Q: The target is a RimI-like ribosomal protein S18 acetylase: MTVPTTLQTRDGEMTLRYSELGDIDTILQLLADDPVSALRGDTARPEDRPAYEKAFHAIATTPANALLVVVAPSGDVVATMQLTAIPGMARRGSHRLQVEAVRVAASQRSSGIGGAMMRWVIDTAAPTLGASLIQLTSDEARTDAHRFYTKLGFEASHIGFKYSVEL

The starting binder is a nanobody: QVQLQESGGGLVQAGGSLRLSCAASGSTISTYPMGWYRQAPGKQRELVAVIFGESIYYADSVKGRFTISRDNAKNTVYLQMDSLRPEDTAVYYCNANQGLRFDDSYWGQGTQVTVSS

Co-folded model of the target and the binder:
């Protein structure tokens, strides 16, 4: 099962596909439509657009990275997530799959899109990559996200550390 | 570049067995996650099994009936399919994964498996 692919949701079939340049505005809105992201300054300002376009192209040309979107039957982009395939020396050289920036449009949060996206990650993306571990981090303030991932079988077994580097 | 050639498909009665082979050239298969996928008419291509290093994955629909293996000396991956069912009827594709751009991975041309009742 590859991309593009169909996801089954409570609101019907949705399409999971790679993002395209025309999706950038909607992706930025999805990233900004969230109190935690707003506190970090992810506010989708127009003067930042060139930086986001550069990031999009860097992702699109990196084989170990994918920025994905979910498209409703209406044609609207209603969800996004970013994946990173990580080779490693641990676990006898098996790969890891990192999931970041999972966002579902507020109007669609009861449709099961997030669960369908993550089941595709678990059942298709990770096995395809020979990845024996799926990893993600979630801001401590995102208690709904924590319950969501725990329900899917993720374990909160590690503490995440971040260091800000001045550039 | 990796070139993949599947073989071993055919017609078999339900309950029977087939062994698919995927011969690779152009690179050593041991460096790639090697997978079998299948696509029935009108359906999406679905993952069947993957082998990478010592790790092996099977889709729930085939666990206990299918066995993936490889022979590094022959640069070949196999899929042993036992206790075949009509719903296993599909074109089977070999894949050498090249990351998260799945369309840029290396694919074989496919081999037809038909299971009659």
């Amino acid at each position: 099962m590859t991309v593009p692919t169909t996801l089954q949701t409570r609101d019907g079939e949705m399409t999971l596909r790679y993002s395209e340049l025309g999706d950038i505005d909607t992706i930025l809105q999805l990233l900004a439509d969230d109190p935690v992201s707003a506190l970090r300054g992810d506010t989708a300002r127009p003067e930042d657009r060139p930086a986001y376009e550069k990031a999009f192209h860097a992702i699109a040309t990196t084989p170990a990275n994918a920025l994905l979107v979910v498209v409703a039957p209406s044609g609207d982009v209603v969800a996004t997530m970013q994946l990173t395939a990580i080779p490693g020396m641990a676990r006898r050289g098996s790969h890891r799959l990192q999931v970041e920036a999972v966002r579902v449009a507020a109007s669609q949060r009861s449709s099961g899109i997030g669960g369908a996206m993550m089941r595709w990650v678990i059942d298709t993306a990770a096995p395809t990559l020979g990845a024996s571990l799926i990893q993600l981090t979630s801001d401590e303030a995102r208690t709904d996200a924590h319950r969501f991932y725990t329900k899917l079988g993720f374990e909160a077994s590690h503490i995440g550390f971040k260091y800000s580097v001045e550039l | 570049q990796v070139q993949l050639q599947e073989s071993g498909g055919g017609l078999v009665q339900a309950g029977g067995s087939l062994r698919l082979s995927c011969a690779a050239s152009g690179s050593t298969i041991s460096t790639y996650p090697m997978g079998w996928y299948r696509q029935a008419p009108g359906k999406q291509r679905e993952l069947v099994a993957v082998i990478f290093g010592e790790s092996i994955y099977y889709a729930d629909s085939v666990k206990g009936r299918f066995t993936i293996s490889r022979d590094n000396a022959k640069n070949t991956v196999y899929l042993q399919m036992d206790s075949l069912r009509p719903e296993d009827t599909a074109v089977y594709y070999c894949n050498a994964n090249q990351g998260l751009r799945f369309d840029d991975s290396y694919w074989g041309q496919g081999t037809q498996v038909t299971v009659s009742s």

Where do they meet?

A: Numbering each chain sequentially, the nanobody covers the target's Pro127 to Gly130, at a helix end. CDR2 reaches target Arg92 and His95, while CDR3's Leu100 nestles against target Leu83, Ala85 and Leu129. All structures and binding outcomes here come from computation, not measurement.

Q: Taking that as the template, binder Asn97 touches target Thr128 and Leu129, Gly99 grazes the target, and Asp103 has no steady partner. Does p.Asn97Trp + p.Gly99Asn + p.Asp103Phe leave binding better or worse?

A: Far worse, by prediction. No reliable pose emerges; tryptophan may crowd the helix.

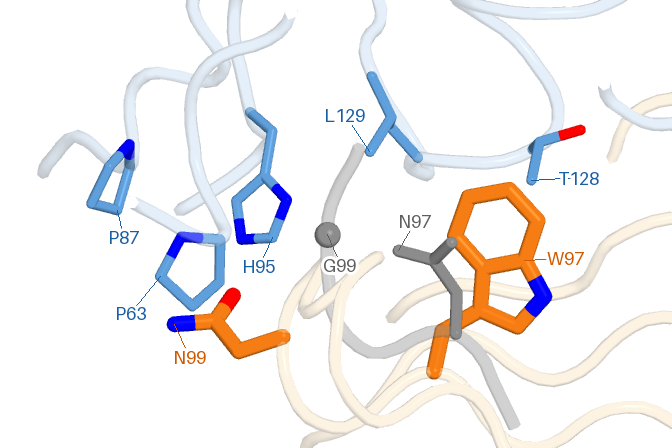
Binder p.Asn97Trp + p.Gly99Asn is overlaid near target Thr128 and Leu129, with old side chains gray, new ones orange and target residues blue. The close-ups each come from a single predicted structure, whose polar contacts are dashed; a bond that most other predictions lack is treated as absent in the text.

Q: Binder Val50, Asn97 and Arg101 touch target Pro127, Thr128 and Tyr18, respectively. Does p.Val50Thr + p.Asn97Tyr + p.Arg101Lys bind more tightly than the template?

A: No, it is predicted to bind far less tightly, with no dependable placement. An aromatic at 97 is again a suspect.

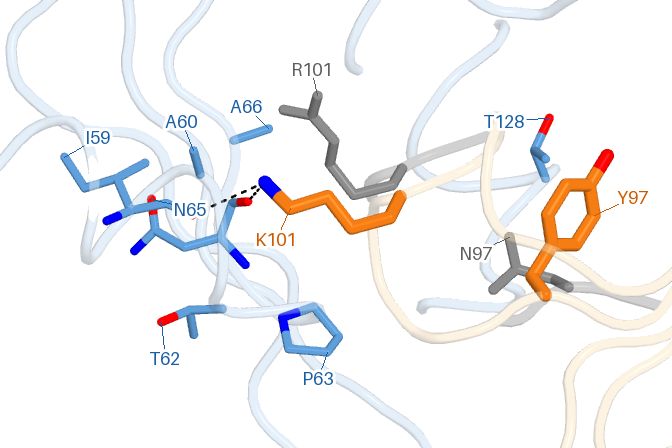
Binder p.Asn97Tyr + p.Arg101Lys appears with target Pro63 and Thr128.

Q: If those same Asn97 and Arg101 instead undergo p.Asn97Trp + p.Arg101Ala, which way does binding move?

A: Sharply downward, most likely, and the pose is uncertain. All three variants put a large ring at 97, suggesting limited room, though none isolates it.

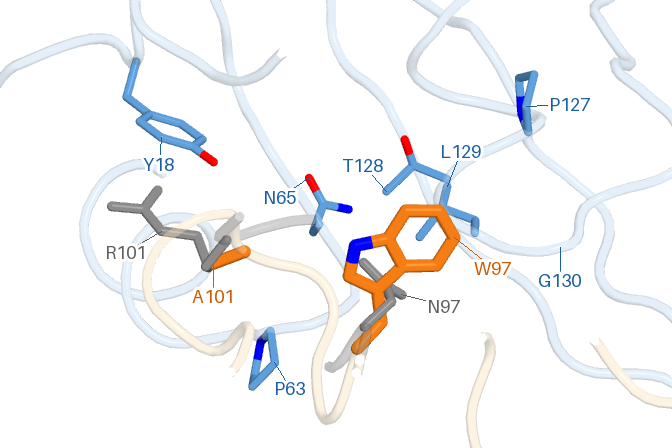
Binder p.Asn97Trp + p.Arg101Ala is overlaid near target Tyr18 and Thr128.

Q: Binder Pro33 touches target Leu129, Tyr57 hydrogen-bonds to target Asp123, and Leu100 fills its pocket. Is p.Pro33Arg + p.Tyr57Phe + p.Leu100Ser worse at binding?

A: Yes, far worse in the prediction, with no convincing complex. Serine probably leaves that largely nonpolar pocket underfilled.

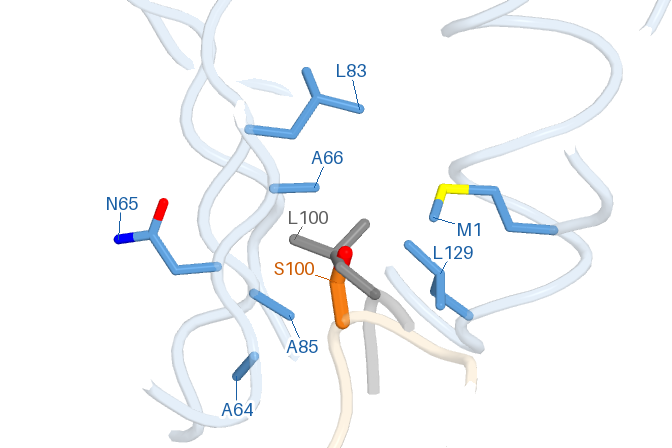
Binder p.Leu100Ser is shown with target Leu83, Ala85 and Leu129.

Q: Binder Phe52 rests on target His95 and Gly130. Does changing it and the pocket leucine, p.Phe52Ile + p.Leu100Arg, weaken binding?

A: Yes, predicted binding is much weaker, without a trustworthy pose. Burying arginine's charge could be costly.

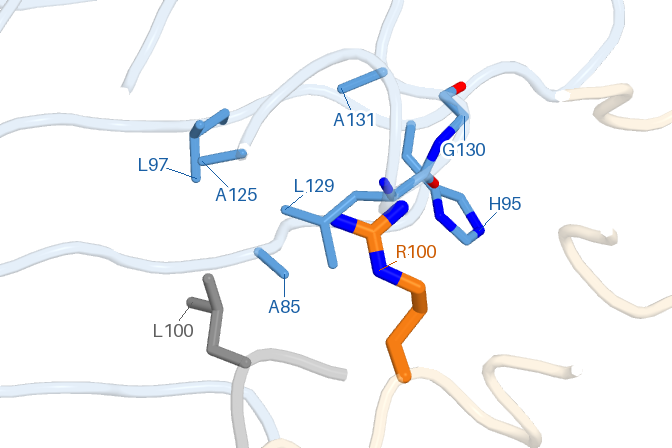
Binder p.Leu100Arg is overlaid near target Ala85 and Leu129.

Q: Binder Pro33 and Phe52 both touch target Gly130. Tell me whether p.Pro33Thr + p.Phe52Asn binds better or worse.

A: Much worse, as modelled, and its placement is unclear. Losing the ring against target His95 may be responsible.

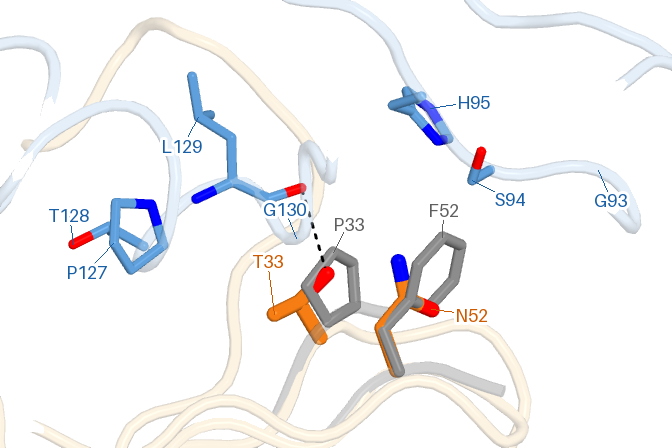
Binder p.Pro33Thr + p.Phe52Asn appears with target His95 and Gly130.

Q: Binder Val50 meets target Pro127, Glu54 forms a salt bridge with target Arg92, and Asp103 is unpartnered. Does p.Val50His + p.Glu54Gln + p.Asp103Met bind more tightly?

A: No, far less tightly by computation. With no credible pose, contacts cannot say which substitution hurts.

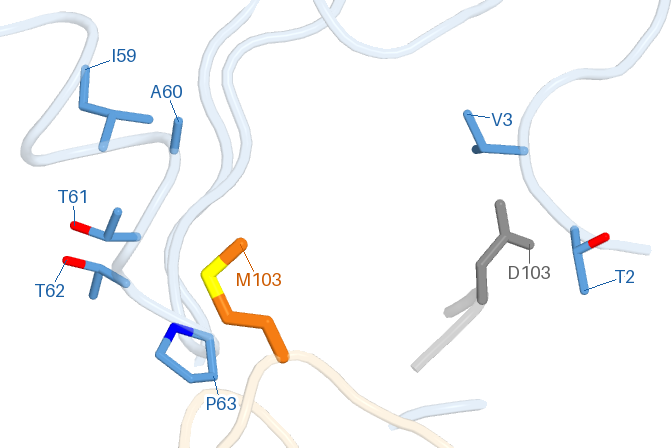
Binder p.Asp103Met is overlaid near target Thr2 and Val3.

Q: Suppose the salt-bridging Glu54 and unpartnered Asp103 undergo p.Glu54Gly + p.Asp103Asn. Where does binding go?

A: Upward, most likely, and this becomes the template. Binder Gly54 hydrogen-bonds to target Arg92 through its backbone, and Asn103 bonds to target Val3's backbone. Either may help, and the salt bridge appears dispensable.

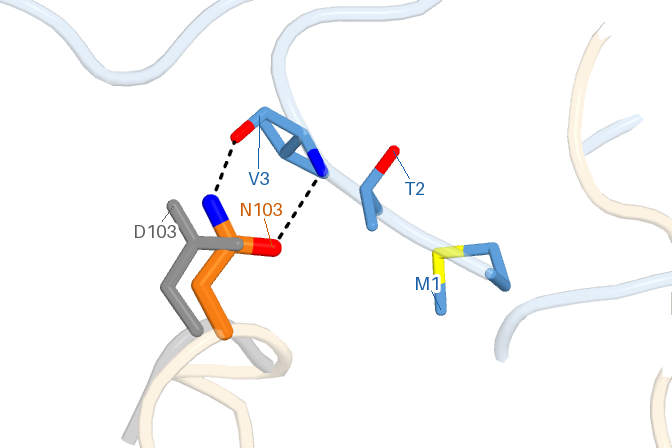
Binder p.Asp103Asn is shown with target Met1, Thr2 and Val3.

Q: Binder Pro33 lies on target Leu129 and Gly130, and Tyr57 bonds to target Asp123's backbone. Is p.Pro33Thr + p.Tyr57Trp worse than the new template?

A: Yes, predicted binding is worse. Binder Thr33 only skims the helix end, while Trp57 contacts target Asp123 and Pro127 without the hydrogen bond. Binder Asn97 also loses target Leu129, suggesting a looser fit.

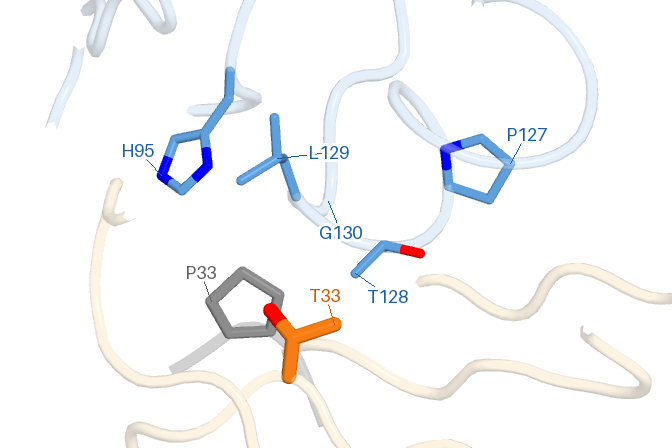
Binder p.Pro33Thr appears with target Leu129 and Gly130.

Q: Binder Ser55 only brushes the target around Ser94 and Ser132. Does including it, as p.Pro33Thr + p.Ser55Tyr + p.Tyr57Trp, weaken the template?

A: Yes, greatly, in the prediction, leaving no reliable pose. Tyr55 is the only difference from the previous variant, so it seems to fit poorly in this setting.

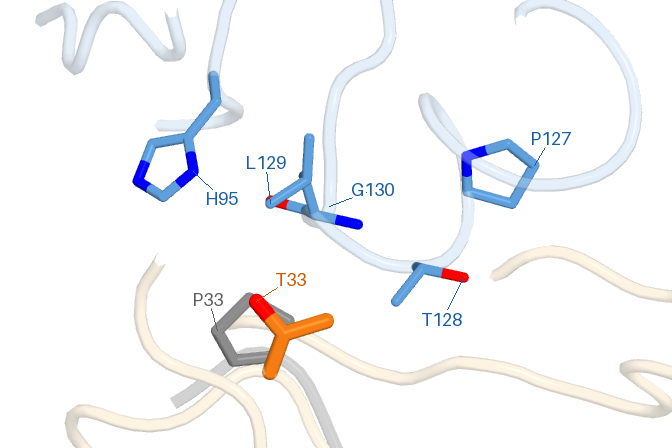
Binder p.Pro33Thr is shown with target His95 and Pro127 to Gly130.

Q: Binder Pro33 and Asn97 share target Leu129, and Gly54 bonds to target Arg92. Does p.Pro33Asn + p.Gly54Glu + p.Asn97Leu leave binding better or worse?

A: Worse, as computed. Binder Asn33 gains a bond to target Leu129's backbone, but Glu54 hardly reaches target Arg92, and binder Leu97 only grazes target Thr128. Losing the bond at 54 may contribute.

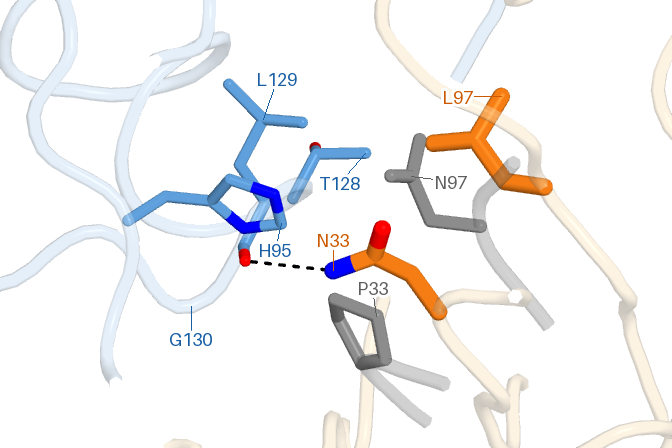
Binder p.Pro33Asn + p.Asn97Leu appears with target Thr128 and Leu129.

Q: Binder Gly54, Tyr57 and Asn97 engage target Arg92, Asp123 and Thr128, respectively. Does p.Gly54Glu + p.Tyr57His + p.Asn97Ile bind more tightly?

A: No, it is expected to bind far less tightly. There is no dependable structure to explain why.

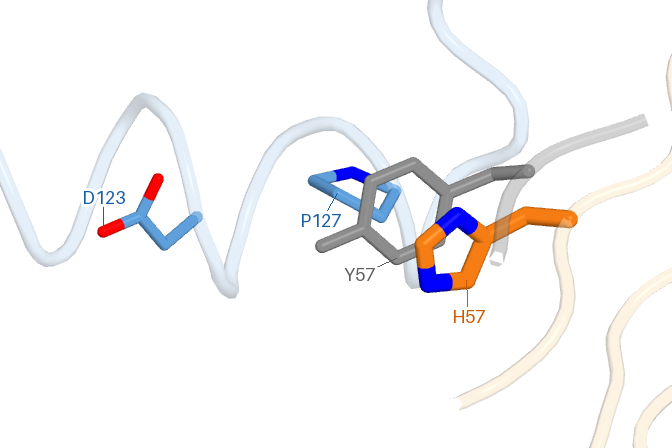
Binder p.Tyr57His is shown with target Asp123 and Pro127.

Q: Binder Pro33, Tyr57 and Asn97 line the target's Pro127 to Gly130. If the template acquires p.Pro33Thr + p.Tyr57Trp + p.Asn97Leu, which way does binding move?

A: Upward, most likely, and all three carry forward. Binder Thr33 hydrogen-bonds to target Leu129's backbone, Trp57 rests on target Pro127, and binder Leu97 meets target Thr128. The first two substitutions lose ground without the leucine, so it makes the difference here. Its nonpolar side chain may help seat the helix, though its earlier appearance in a poorer variant suggests that its partners matter.

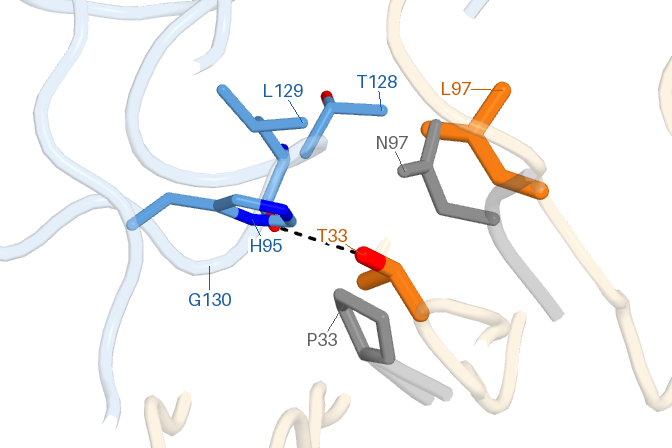
Binder p.Pro33Thr + p.Asn97Leu appears with target Thr128, Leu129 and Gly130.

Q: Binder Phe52 now touches target Ser94 and His95, and Ser55 touches target Ser94. Is p.Phe52Tyr + p.Ser55Phe worse than this template?

A: No, it is predicted to be better and becomes the template. Binder Tyr52 keeps those contacts and hydrogen-bonds to target His95, while Phe55 spreads across target Ser94 and Gly130 to Ser132. Either could supply the gain. The earlier trouble with Tyr55 might reflect its hydroxyl or its different neighbours.

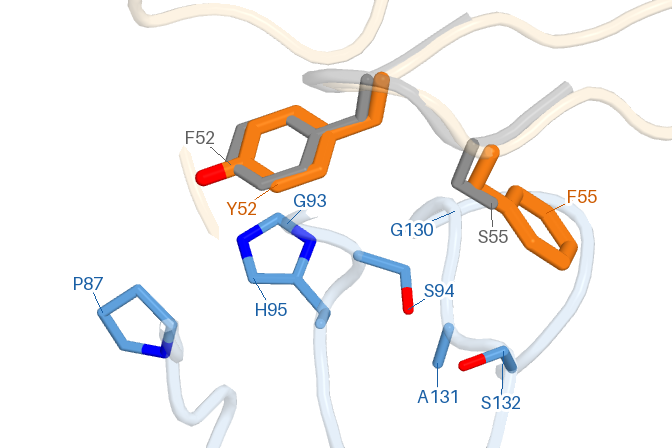
Binder p.Phe52Tyr + p.Ser55Phe is shown with target Ser94, His95 and Ser132.

Q: Binder Phe55 covers that patch, Val50 skims the target helix end, and Asn103 now touches target Tyr18. Does p.Val50Ile + p.Phe55Leu + p.Asn103Leu make a weaker binder?

A: Yes, much weaker as modelled, with no convincing pose. Leucine may cover the patch less well than a flat ring, but the cause is not isolated.

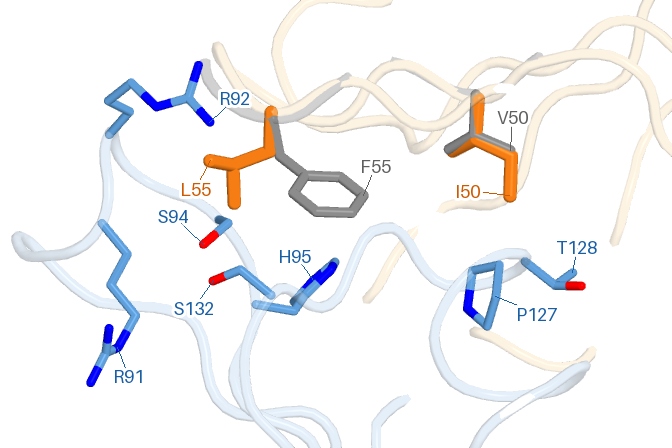
Binder p.Val50Ile + p.Phe55Leu is overlaid near target Ser94, Pro127 and Ser132.

Q: With binder Tyr52 on target Ser94 and His95, and Asn103 on target Tyr18, tell me whether p.Tyr52Asn + p.Asn103Asp binds better or worse.

A: Far worse, by prediction. Binder Asn52 hydrogen-bonds to target His95 and Leu129 but loses the ring's packing, while Asp103 still touches target Tyr18. Hydrogen bonds may not replace an aromatic surface, although the added charge could also hurt.

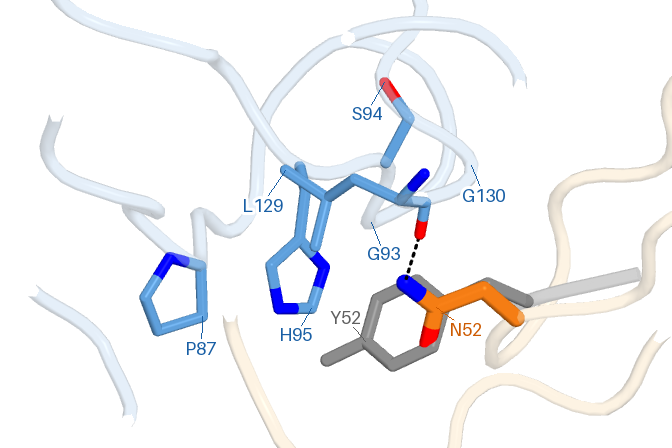
Binder p.Tyr52Asn appears with target His95 and Leu129.

Q: Which design is best overall?

A: The one carrying p.Pro33Thr + p.Phe52Tyr + p.Glu54Gly + p.Ser55Phe + p.Tyr57Trp + p.Asn97Leu + p.Asp103Asn, predicted to bind far better than the start: QVQLQESGGGLVQAGGSLRLSCAASGSTISTYTMGWYRQAPGKQRELVAVIYGGFIWYADSVKGRFTISRDNAKNTVYLQMDSLRPEDTAVYYCNALQGLRFNDSYWGQGTQVTVSS

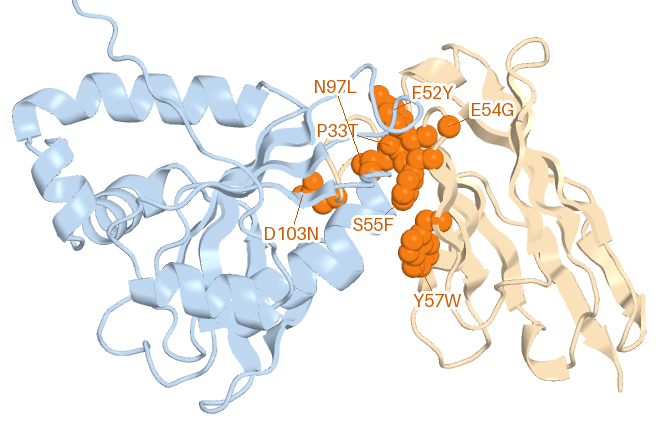
The final complex shows the target in pale blue and the binder in pale orange, with substituted side chains as orange spheres.

Q: What does this target want from a binder?

A: The predictions favor keeping CDR3's hydrophobic anchors: Leu100 in the pocket around target Leu83, Ala85 and Leu129, and Phe102 against target Trp120 and Ala125. At the target's helix end, they favor a combination of a small hydrogen-bond donor at binder position 33, tryptophan at 57 and leucine at 97. Along the target's loops, they favor binder tyrosine at 52, glycine at 54 and phenylalanine at 55. Neutral, polar asparagine suits 103.

They disfavor large rings at 97, polar or charged residues at 100, and losing the ring at 52, although each warning rests on variants with several substitutions.